Student: The target is the RCK N-terminal domain of human potassium channel subfamily T member 1: EKHVVLCVSSLKIDLLMDFLNEFYAHPRLQDYYVVILCPTEMDVQVRRVLQIPLWSQRVIYLQGSALKDQDLMRAKMDNGEACFILSSRNEVDRTAADHQTILRAWAVKDFAPNCPLYVQILKPENKFHVKFADHVV

The starting nanobody, numbered sequentially, is: EVQLVESGGGLVQPGGSLTLSCAASGSGFTINIAAWYRQAPGKKRELVAGIGRRGGTYYMDSVKGRFTISRDNAKNSVYLQMNSLRAEDTAVYYCAAAITGTTDDDPYWGQGTLVTVSS

The two are predicted to dock like this:
């Protein structure tokens, strides 16, 4: 089945809702699965949202890290239609967040070089470190 | 507890070479993806080179052709060969790596090794 992978270091309900509403607003994407790869356990609010029928049939939460090959294999990253690496815009240490994003982006590119890679960088000066990505936001 | 141990920094003349190494301490811990960063005085830390578990490499433009990142999985180590060194390469170099065998999913950082390129 067609899927995309959403990689985050922690998943907040506002980030999740913003992504899902934007992603599934496109009619051609309605049949796509979203695989969330996040190293932390799903919090209560996220769990309740993902149980809603609107999302439950298409959104899969995998507890794991984009820095670990075993977890990229579980997410089937090498067969994904795209990979998104996102950060919360409310990060206290934005430079540290960008360095973690950069390493995850490189890990994904190393594992699945043909998967389109969309990377969010919080500080504009760090964007040149991920020029290998297909899209940098 | 696992630690990344860097070595190989020092003082070198322009045009010279140095090899930096980074090793993960302890048994049962494996370096997965690794990178070298550097930070010059008054500058922000920047990614210099990276290497994946499968050997894929990345280099920032200013070091491409001069620096080579490599790994030795048997020694659980990552290396940065720096050739044709320039004054602007002067910085503290840090190893960062994802480590398999720990409960921590964040990358580990070494303490840094100073490289000075000066006449």
């Amino acid at each position: 089945e067609k899927h995309v992978v959403l990689c985050v270091s922690s998943l907040k309900i506002d980030l999740l809702m913003d992504f899902l509403n934007e992603f599934y607003a496109h009619p051609r994407l309605q049949d796509y699965y979203v695989v969330i790869l996040c190293p932390t356990e799903m919090d209560v609010q996220v769990r309740r949202v993902l149980q809603i029928p609107l999302w439950s049939q298409r959104v899969i939460y995998l507890q794991g890290s984009a820095l670990k090959d075993q977890d990229l294999m579980r997410a089937k990253m090498d067969n994904g239609e795209a990979c998104f690496i996102l950060s919360s815009r409310n990060e206290v240490d934005r430079t540290a967040a960008d360095h973690q994003t950069i390493l995850r982006a490189w890990a994904v590119k190393d594992f699945a070089p043909n998967c389109p890679l969309y990377v969010q960088i919080l500080k504009p000066e760090n964007k040149f470190h991920v020029k290998f990505a297909d899209h940098v936001v | 507890e696992v630690q990344l141990v860097e070595s190989g920094g020092g003082l070198v003349q322009p045009g010279g070479s140095l090899t930096l190494s980074c090793a993960a301490s302890g048994s049962g811990f494996t370096i997965n993806i690794a990178a070298w960063y550097r930070q010059a005085p008054g500058k922000k830390r920047e990614l210099v080179a990276g290497i994946g578990r499968r050997g894929g490499t990345y280099y920032m433009d200013s070091v491409k052709g001069r620096f080579t990142i490599s790994r030795d999985n048997a020694k659980n180590s990552v290396y940065l060969q720096m050739n044709s060194l320039r004054a602007e390469d002067t910085a503290v170099y840090y190893c960062a790596a994802a480590i398999t065998g720990t409960t921590d999913d964040d990358p580990y950082w070494g303490q840094g090794t100073l490289v000075t390129v000066s006449s």

Tutor: Every structure and effect here is predicted, and none is measured.

Student: The first mutant changes binder tyrosine 58 to proline and proline 107 to leucine. The tyrosine touches target Trp106 and Phe132, the original proline target Gln100 and Leu103. Does it at least match the start?

Tutor: It is predicted to far surpass it, becoming the template for further mutations. Binder Pro58 keeps only Trp106, while Leu107 meets target Leu67 and Leu103. That hydrophobic pairing may help, though neither mutation is isolated.

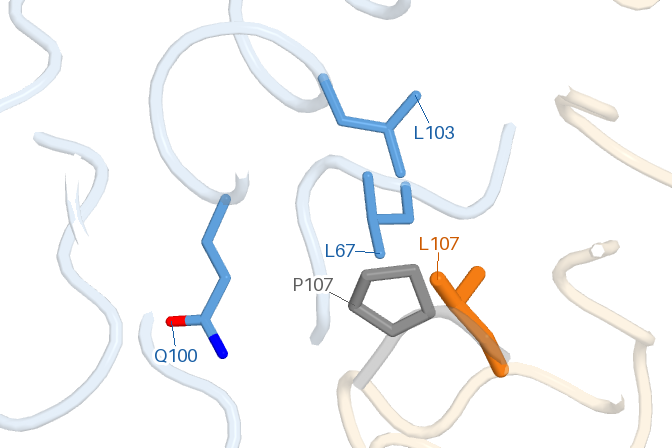
Proline 107 (gray) to leucine (orange), beside target Leu67, Gln100 and Leu103 (blue). Throughout, dashed lines are the polar contacts of just the one model drawn; only those that persist from model to model count as bonds in the text.

Student: What should asparagine 32 to glutamine and threonine 102 to glutamine do? Both old residues contact target Lys68, and Asn32 hydrogen-bonds to Asp69's backbone.

Tutor: Little effect is expected, so the template stays. The pose shifts and Gln102 only grazes Lys68, but Gln32 keeps both contacts, probably because it remains an amide.

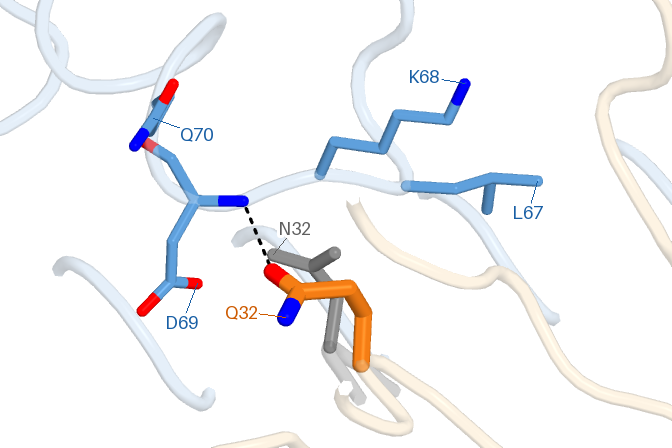
Asparagine 32 to glutamine, near target Lys68 and Asp69.

Student: Take glycine 52 to asparagine, arginine 53 to histidine and tyrosine 59 to methionine. Gly52 skims target Asp110, Arg53 contacts Asp69 and Asp110, and Tyr59 brushes Trp106. Would the binder lose grip?

Tutor: Yes, its modelled grip loosens greatly. Asn52 bonds to Asp110, His53 to Asp69, and Met59 reaches Phe132. However, the pose shifts and binder Arg54 loses two hydrogen bonds, perhaps outweighing those gains.

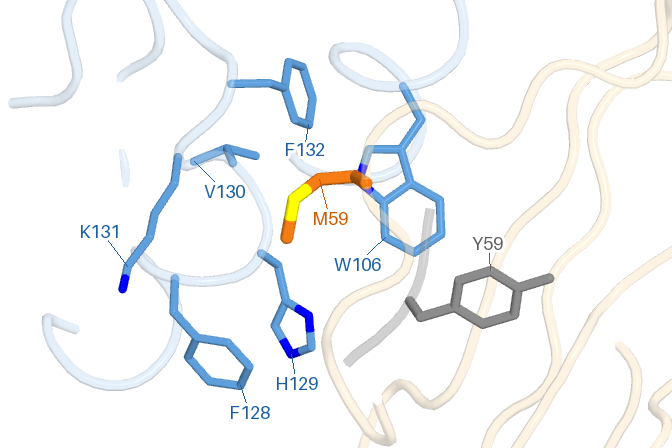
Tyrosine 59 to methionine near target Trp106 and Phe132, with the old binder overlaid on the new pose.

Student: Do arginine 54 to lysine and proline 58 to valine make a stronger partner? Arg54 bonds to target Asp110 and Phe111; Pro58 touches Trp106.

Tutor: No, a weaker one is predicted. In a shifted pose, Val58 retains Trp106, but Lys54 merely rests against Asp110. The lost hydrogen bonds may matter.

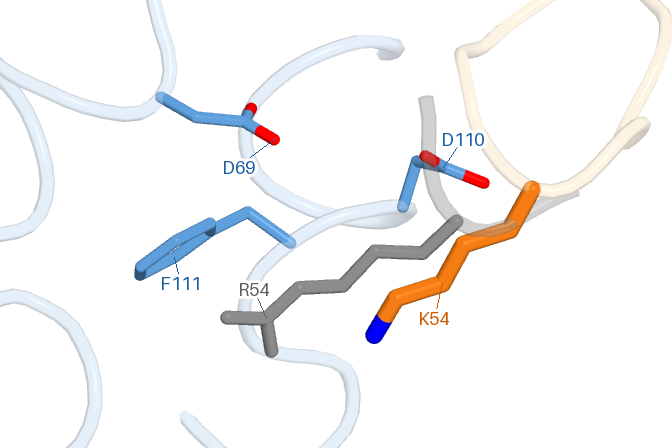
Arginine 54 to lysine, near target Asp110 and Phe111.

Student: Binder Ile33 nestles against target Leu67, Leu103, Trp106 and Ala107, with Pro58 also on Trp106. Is binding more avid with isoleucine 33 to tyrosine and proline 58 to tyrosine?

Tutor: Far less avid, by prediction. No reliable pose emerges, so contacts cannot explain why.

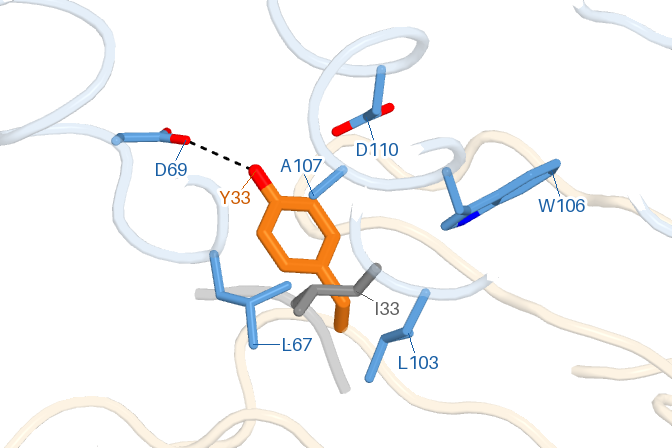
Isoleucine 33 to tyrosine, with target Leu67 and Trp106.

Student: Do asparagine 32 to lysine and proline 58 to alanine enhance binding? Asn32 contacts target Lys68 and Asp69, and Pro58 meets Trp106.

Tutor: No, computed binding falls sharply. Lys32 forms a salt bridge with Asp69 and Ala58 keeps Trp106, but binder Ile33 loses Leu67 and Trp106. Charge pairing apparently cannot replace that packing.

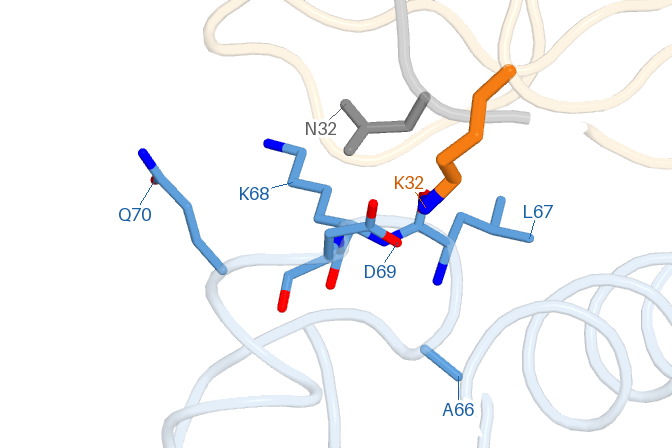
Asparagine 32 to lysine, near target Leu67 and Asp69.

Student: From those same contacts, can asparagine 32 to phenylalanine and proline 58 to phenylalanine match the template?

Tutor: They are predicted to fall far short. Phe32 spreads onto target Leu72 and Phe111, and Phe58 onto Ile102 and Leu103. The pose shifts, possibly to accommodate their bulk, and binder Ile33 loses Leu67.

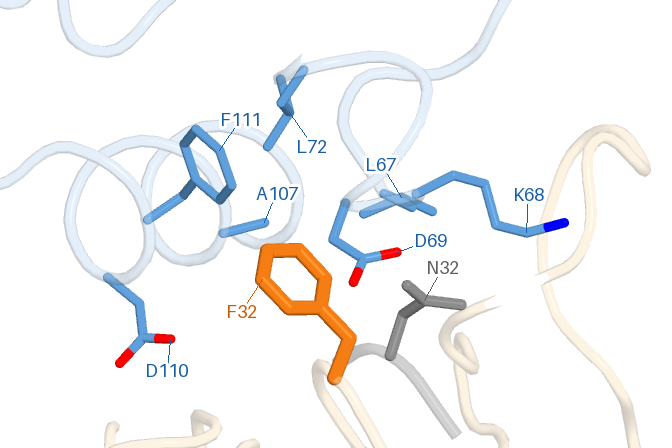
Asparagine 32 to phenylalanine, near target Leu72 and Phe111.

Student: What is expected from alanine 35 to leucine and aspartate 105 to methionine? Ala35 grazes target Leu103; Asp105 touches Pro39 and bonds to Ser65.

Tutor: Greatly diminished binding is expected. Leucine might crowd the interface, but without a dependable pose that is a guess.

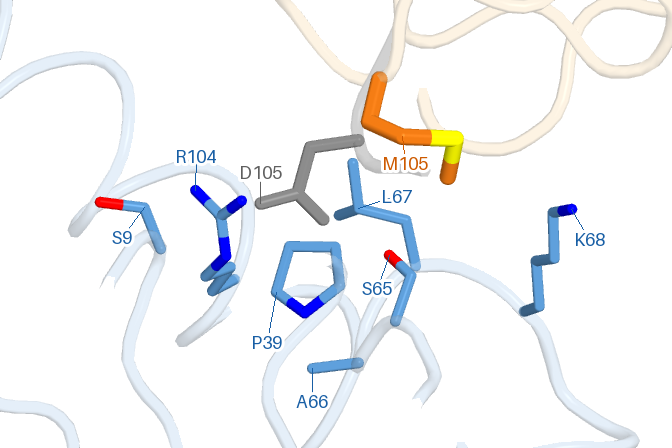
Aspartate 105 to methionine, with target Pro39 and Ser65.

Student: Would asparagine 32 to aspartate and leucine 107 to proline loosen the grip? Asn32 meets target Lys68 and Asp69; Leu107 meets Leu67 and Leu103.

Tutor: Yes, severely in the model. Asp32 keeps the backbone bond but sits near Asp69's negative charge. Pro107 touches both leucines, yet binder Ile33 loses Leu103. Repulsion and poorer packing could both contribute.

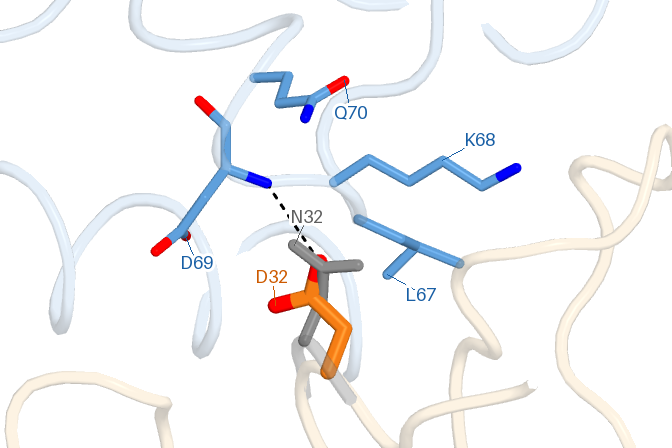
Asparagine 32 to aspartate, near target Lys68 and Asp69.

Student: Do asparagine 32 to aspartate, isoleucine 33 to tyrosine and proline 58 to phenylalanine give a stronger partner? Together the old residues cover target Leu67 through Asp69, Leu103, Trp106 and Ala107.

Tutor: Yes, a stronger one is predicted, and it becomes the template. Asp32 adds Leu67, Tyr33 keeps the hydrophobic contacts and bonds backbone to backbone with Leu67, and Phe58 lies against Trp106, Lys109 and Asp110. Each mutation also appears in a much poorer mutant, so context seems decisive.

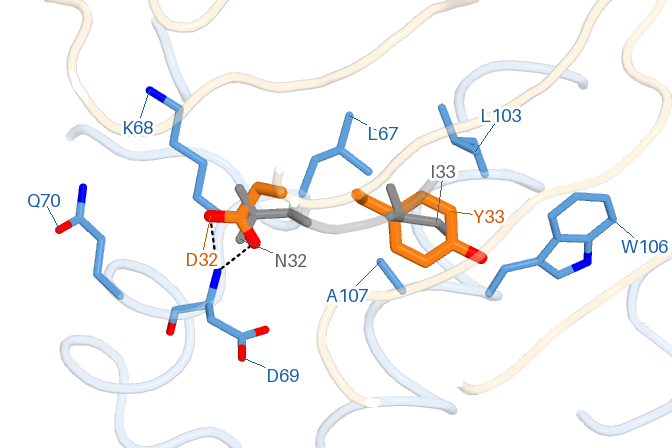
Isoleucine 33 to tyrosine and asparagine 32 to aspartate, near target Leu67, Asp69 and Trp106.

Student: Next come tyrosine 33 to phenylalanine, threonine 57 to proline and leucine 107 to proline. Tyr33 and Leu107 share target Leu67 and Leu103; Thr57 has no lasting contact. Does this mutant bind more or less avidly?

Tutor: About equally in the prediction, so the template stays. Pro107 only brushes Leu67, but Phe33 preserves tyrosine's contacts, suggesting the hydroxyl is dispensable.

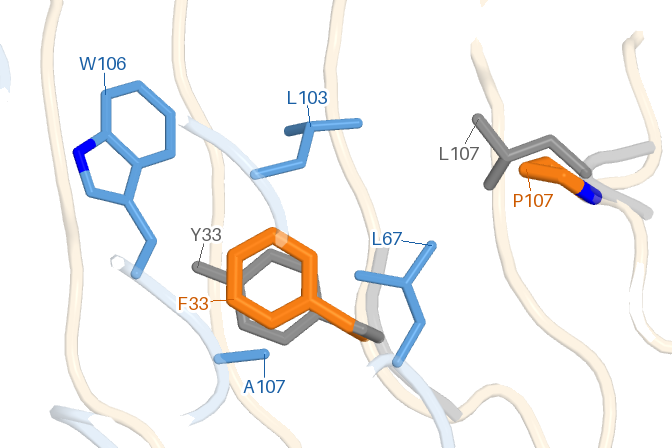
Tyrosine 33 to phenylalanine and leucine 107 to proline, near target Leu67 and Leu103.

Student: Do phenylalanine 58 to valine and threonine 100 to glutamate enhance binding? Phe58 covers target Trp106, Lys109 and Asp110; Thr100 skims Lys68 and Gln70.

Tutor: No, predicted binding drops steeply. Glu100 settles against Lys68 and Gln70, but Val58 reaches only Trp106, and binder Tyr33 loses its Leu67 backbone bond, a plausible cost.

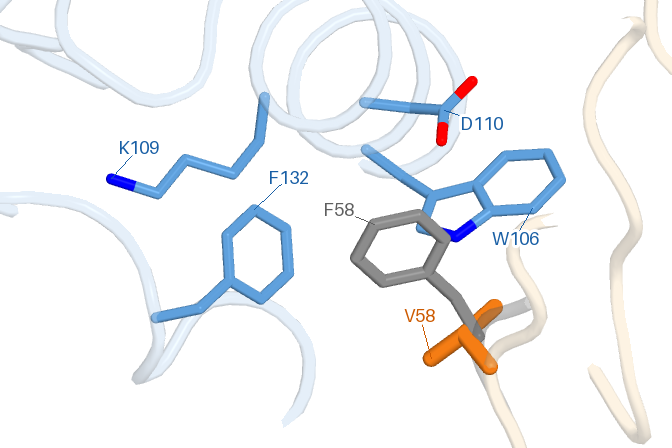
Phenylalanine 58 to valine, near target Trp106 and Lys109.

Student: Can tyrosine 33 to tryptophan and phenylalanine 58 to leucine, replacing two rings on target Trp106, equal the template?

Tutor: They roughly match it in the model, without replacing it. Leu58 touches only Trp106, while Trp33 keeps the Leu67 bond and adds Asp110, perhaps compensating.

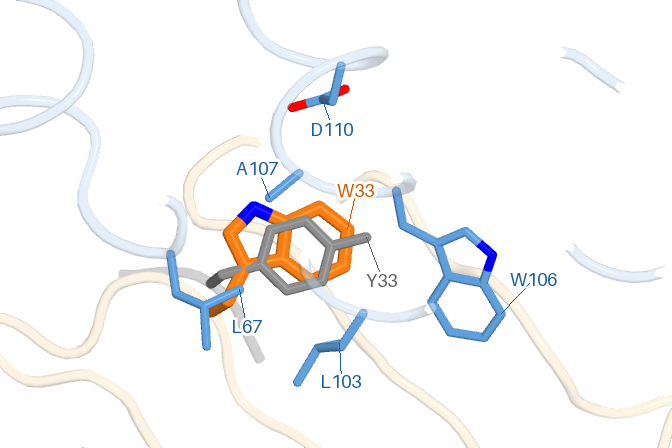
Tyrosine 33 to tryptophan, near target Leu67, Trp106 and Asp110.

Student: What should phenylalanine 58 to tryptophan and aspartate 104 to glutamate do? Phe58 lies along the target's Trp106 helix; Asp104's backbone bonds to Lys68.

Tutor: Essentially no change is expected, and the template stands. Glu104 keeps that bond, which needs no particular side chain. Trp58 adds Phe132 and a hydrogen bond to Asp110, without evident benefit.

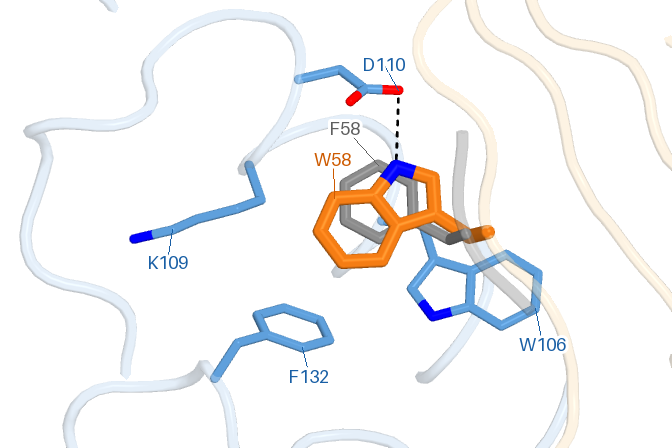
Phenylalanine 58 to tryptophan, near target Asp110 and Phe132.

Student: Would phenylalanine 58 to glutamate and alanine 98 to asparagine cost grip? Phe58 covers that same helix; Ala98 touches target Leu67 and Lys68.

Tutor: Yes, the computed grip is far looser. Glu58 retains only Trp106, Asn98 only Leu67, and the pose shifts, parting binder Asp32 from Lys68 and Asp69. Polar groups may suit these hydrophobic neighbours poorly.

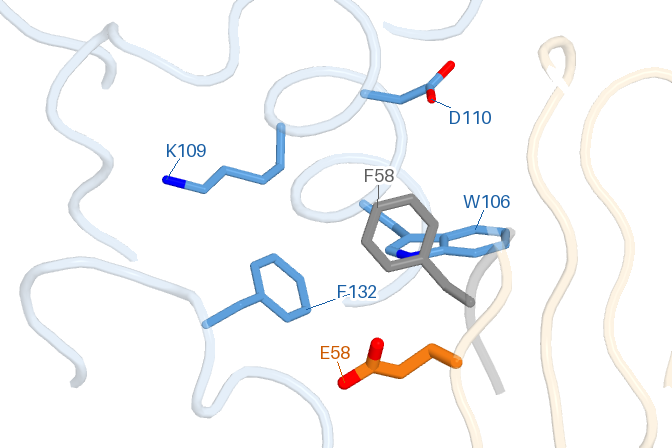
Phenylalanine 58 to glutamate, near target Trp106 and Asp110.

Student: Do tyrosine 33 to threonine and aspartate 105 to histidine enhance binding? Tyr33 spans target Leu67, Leu103, Trp106 and Ala107; Asp105 touches Pro39 and pairs with Lys68, close to Asp71.

Tutor: Yes, slightly by prediction, making this the template. Thr33 gives up Trp106 but adds a second hydrogen bond to Leu67's backbone. His105 meets Pro39, Gln63 and Gly64. The extra bond or reduced repulsion from target Asp71 may help.

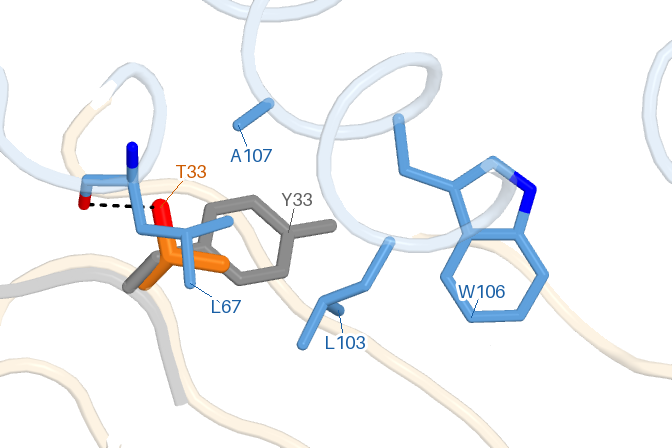
Tyrosine 33 to threonine, near target Leu67, Leu103 and Ala107.

Student: Which design is best overall?

Tutor: That last one, predicted to be far better than the start. It carries Asp32, Thr33, Phe58, His105 and Leu107: EVQLVESGGGLVQPGGSLTLSCAASGSGFTIDTAAWYRQAPGKKRELVAGIGRRGGTFYMDSVKGRFTISRDNAKNSVYLQMNSLRAEDTAVYYCAAAITGTTDHDLYWGQGTLVTVSS

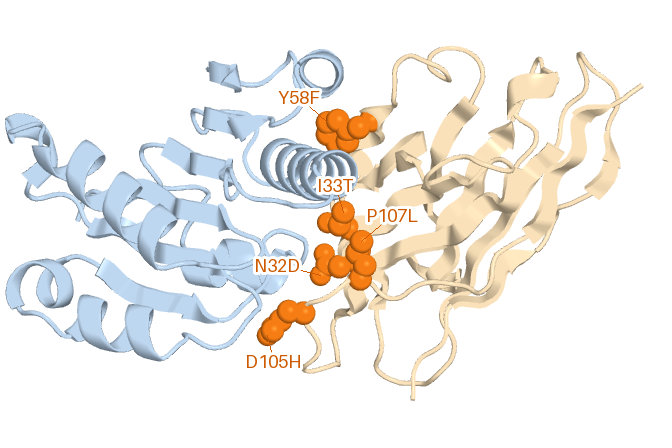
The final complex, with the target pale blue, the binder pale orange and altered side chains as orange spheres.

Student: What does this target want from a binder?

Tutor: The predictions favor covering target Leu67, Leu103 and Trp106 through binder positions 33, 58 and 107. Position 33 accepts threonine or aromatics, apparently best when bonded to Leu67's backbone. Position 58 suits phenylalanine or tryptophan, with proline or leucine workable in some combinations. Leucine suits 107, though proline is sometimes tolerated.

Around that patch, they favor aspartate or an amide at binder position 32, bonded to target Asp69's backbone, along with binder Arg53 and Arg54 near target Asp69 and Asp110, and backbone bonds to target Lys68. They disfavor mutants with lysine or phenylalanine at 32, or alanine, valine or glutamate at 58. Because the mutations all come in groups, these preferences apply to combinations.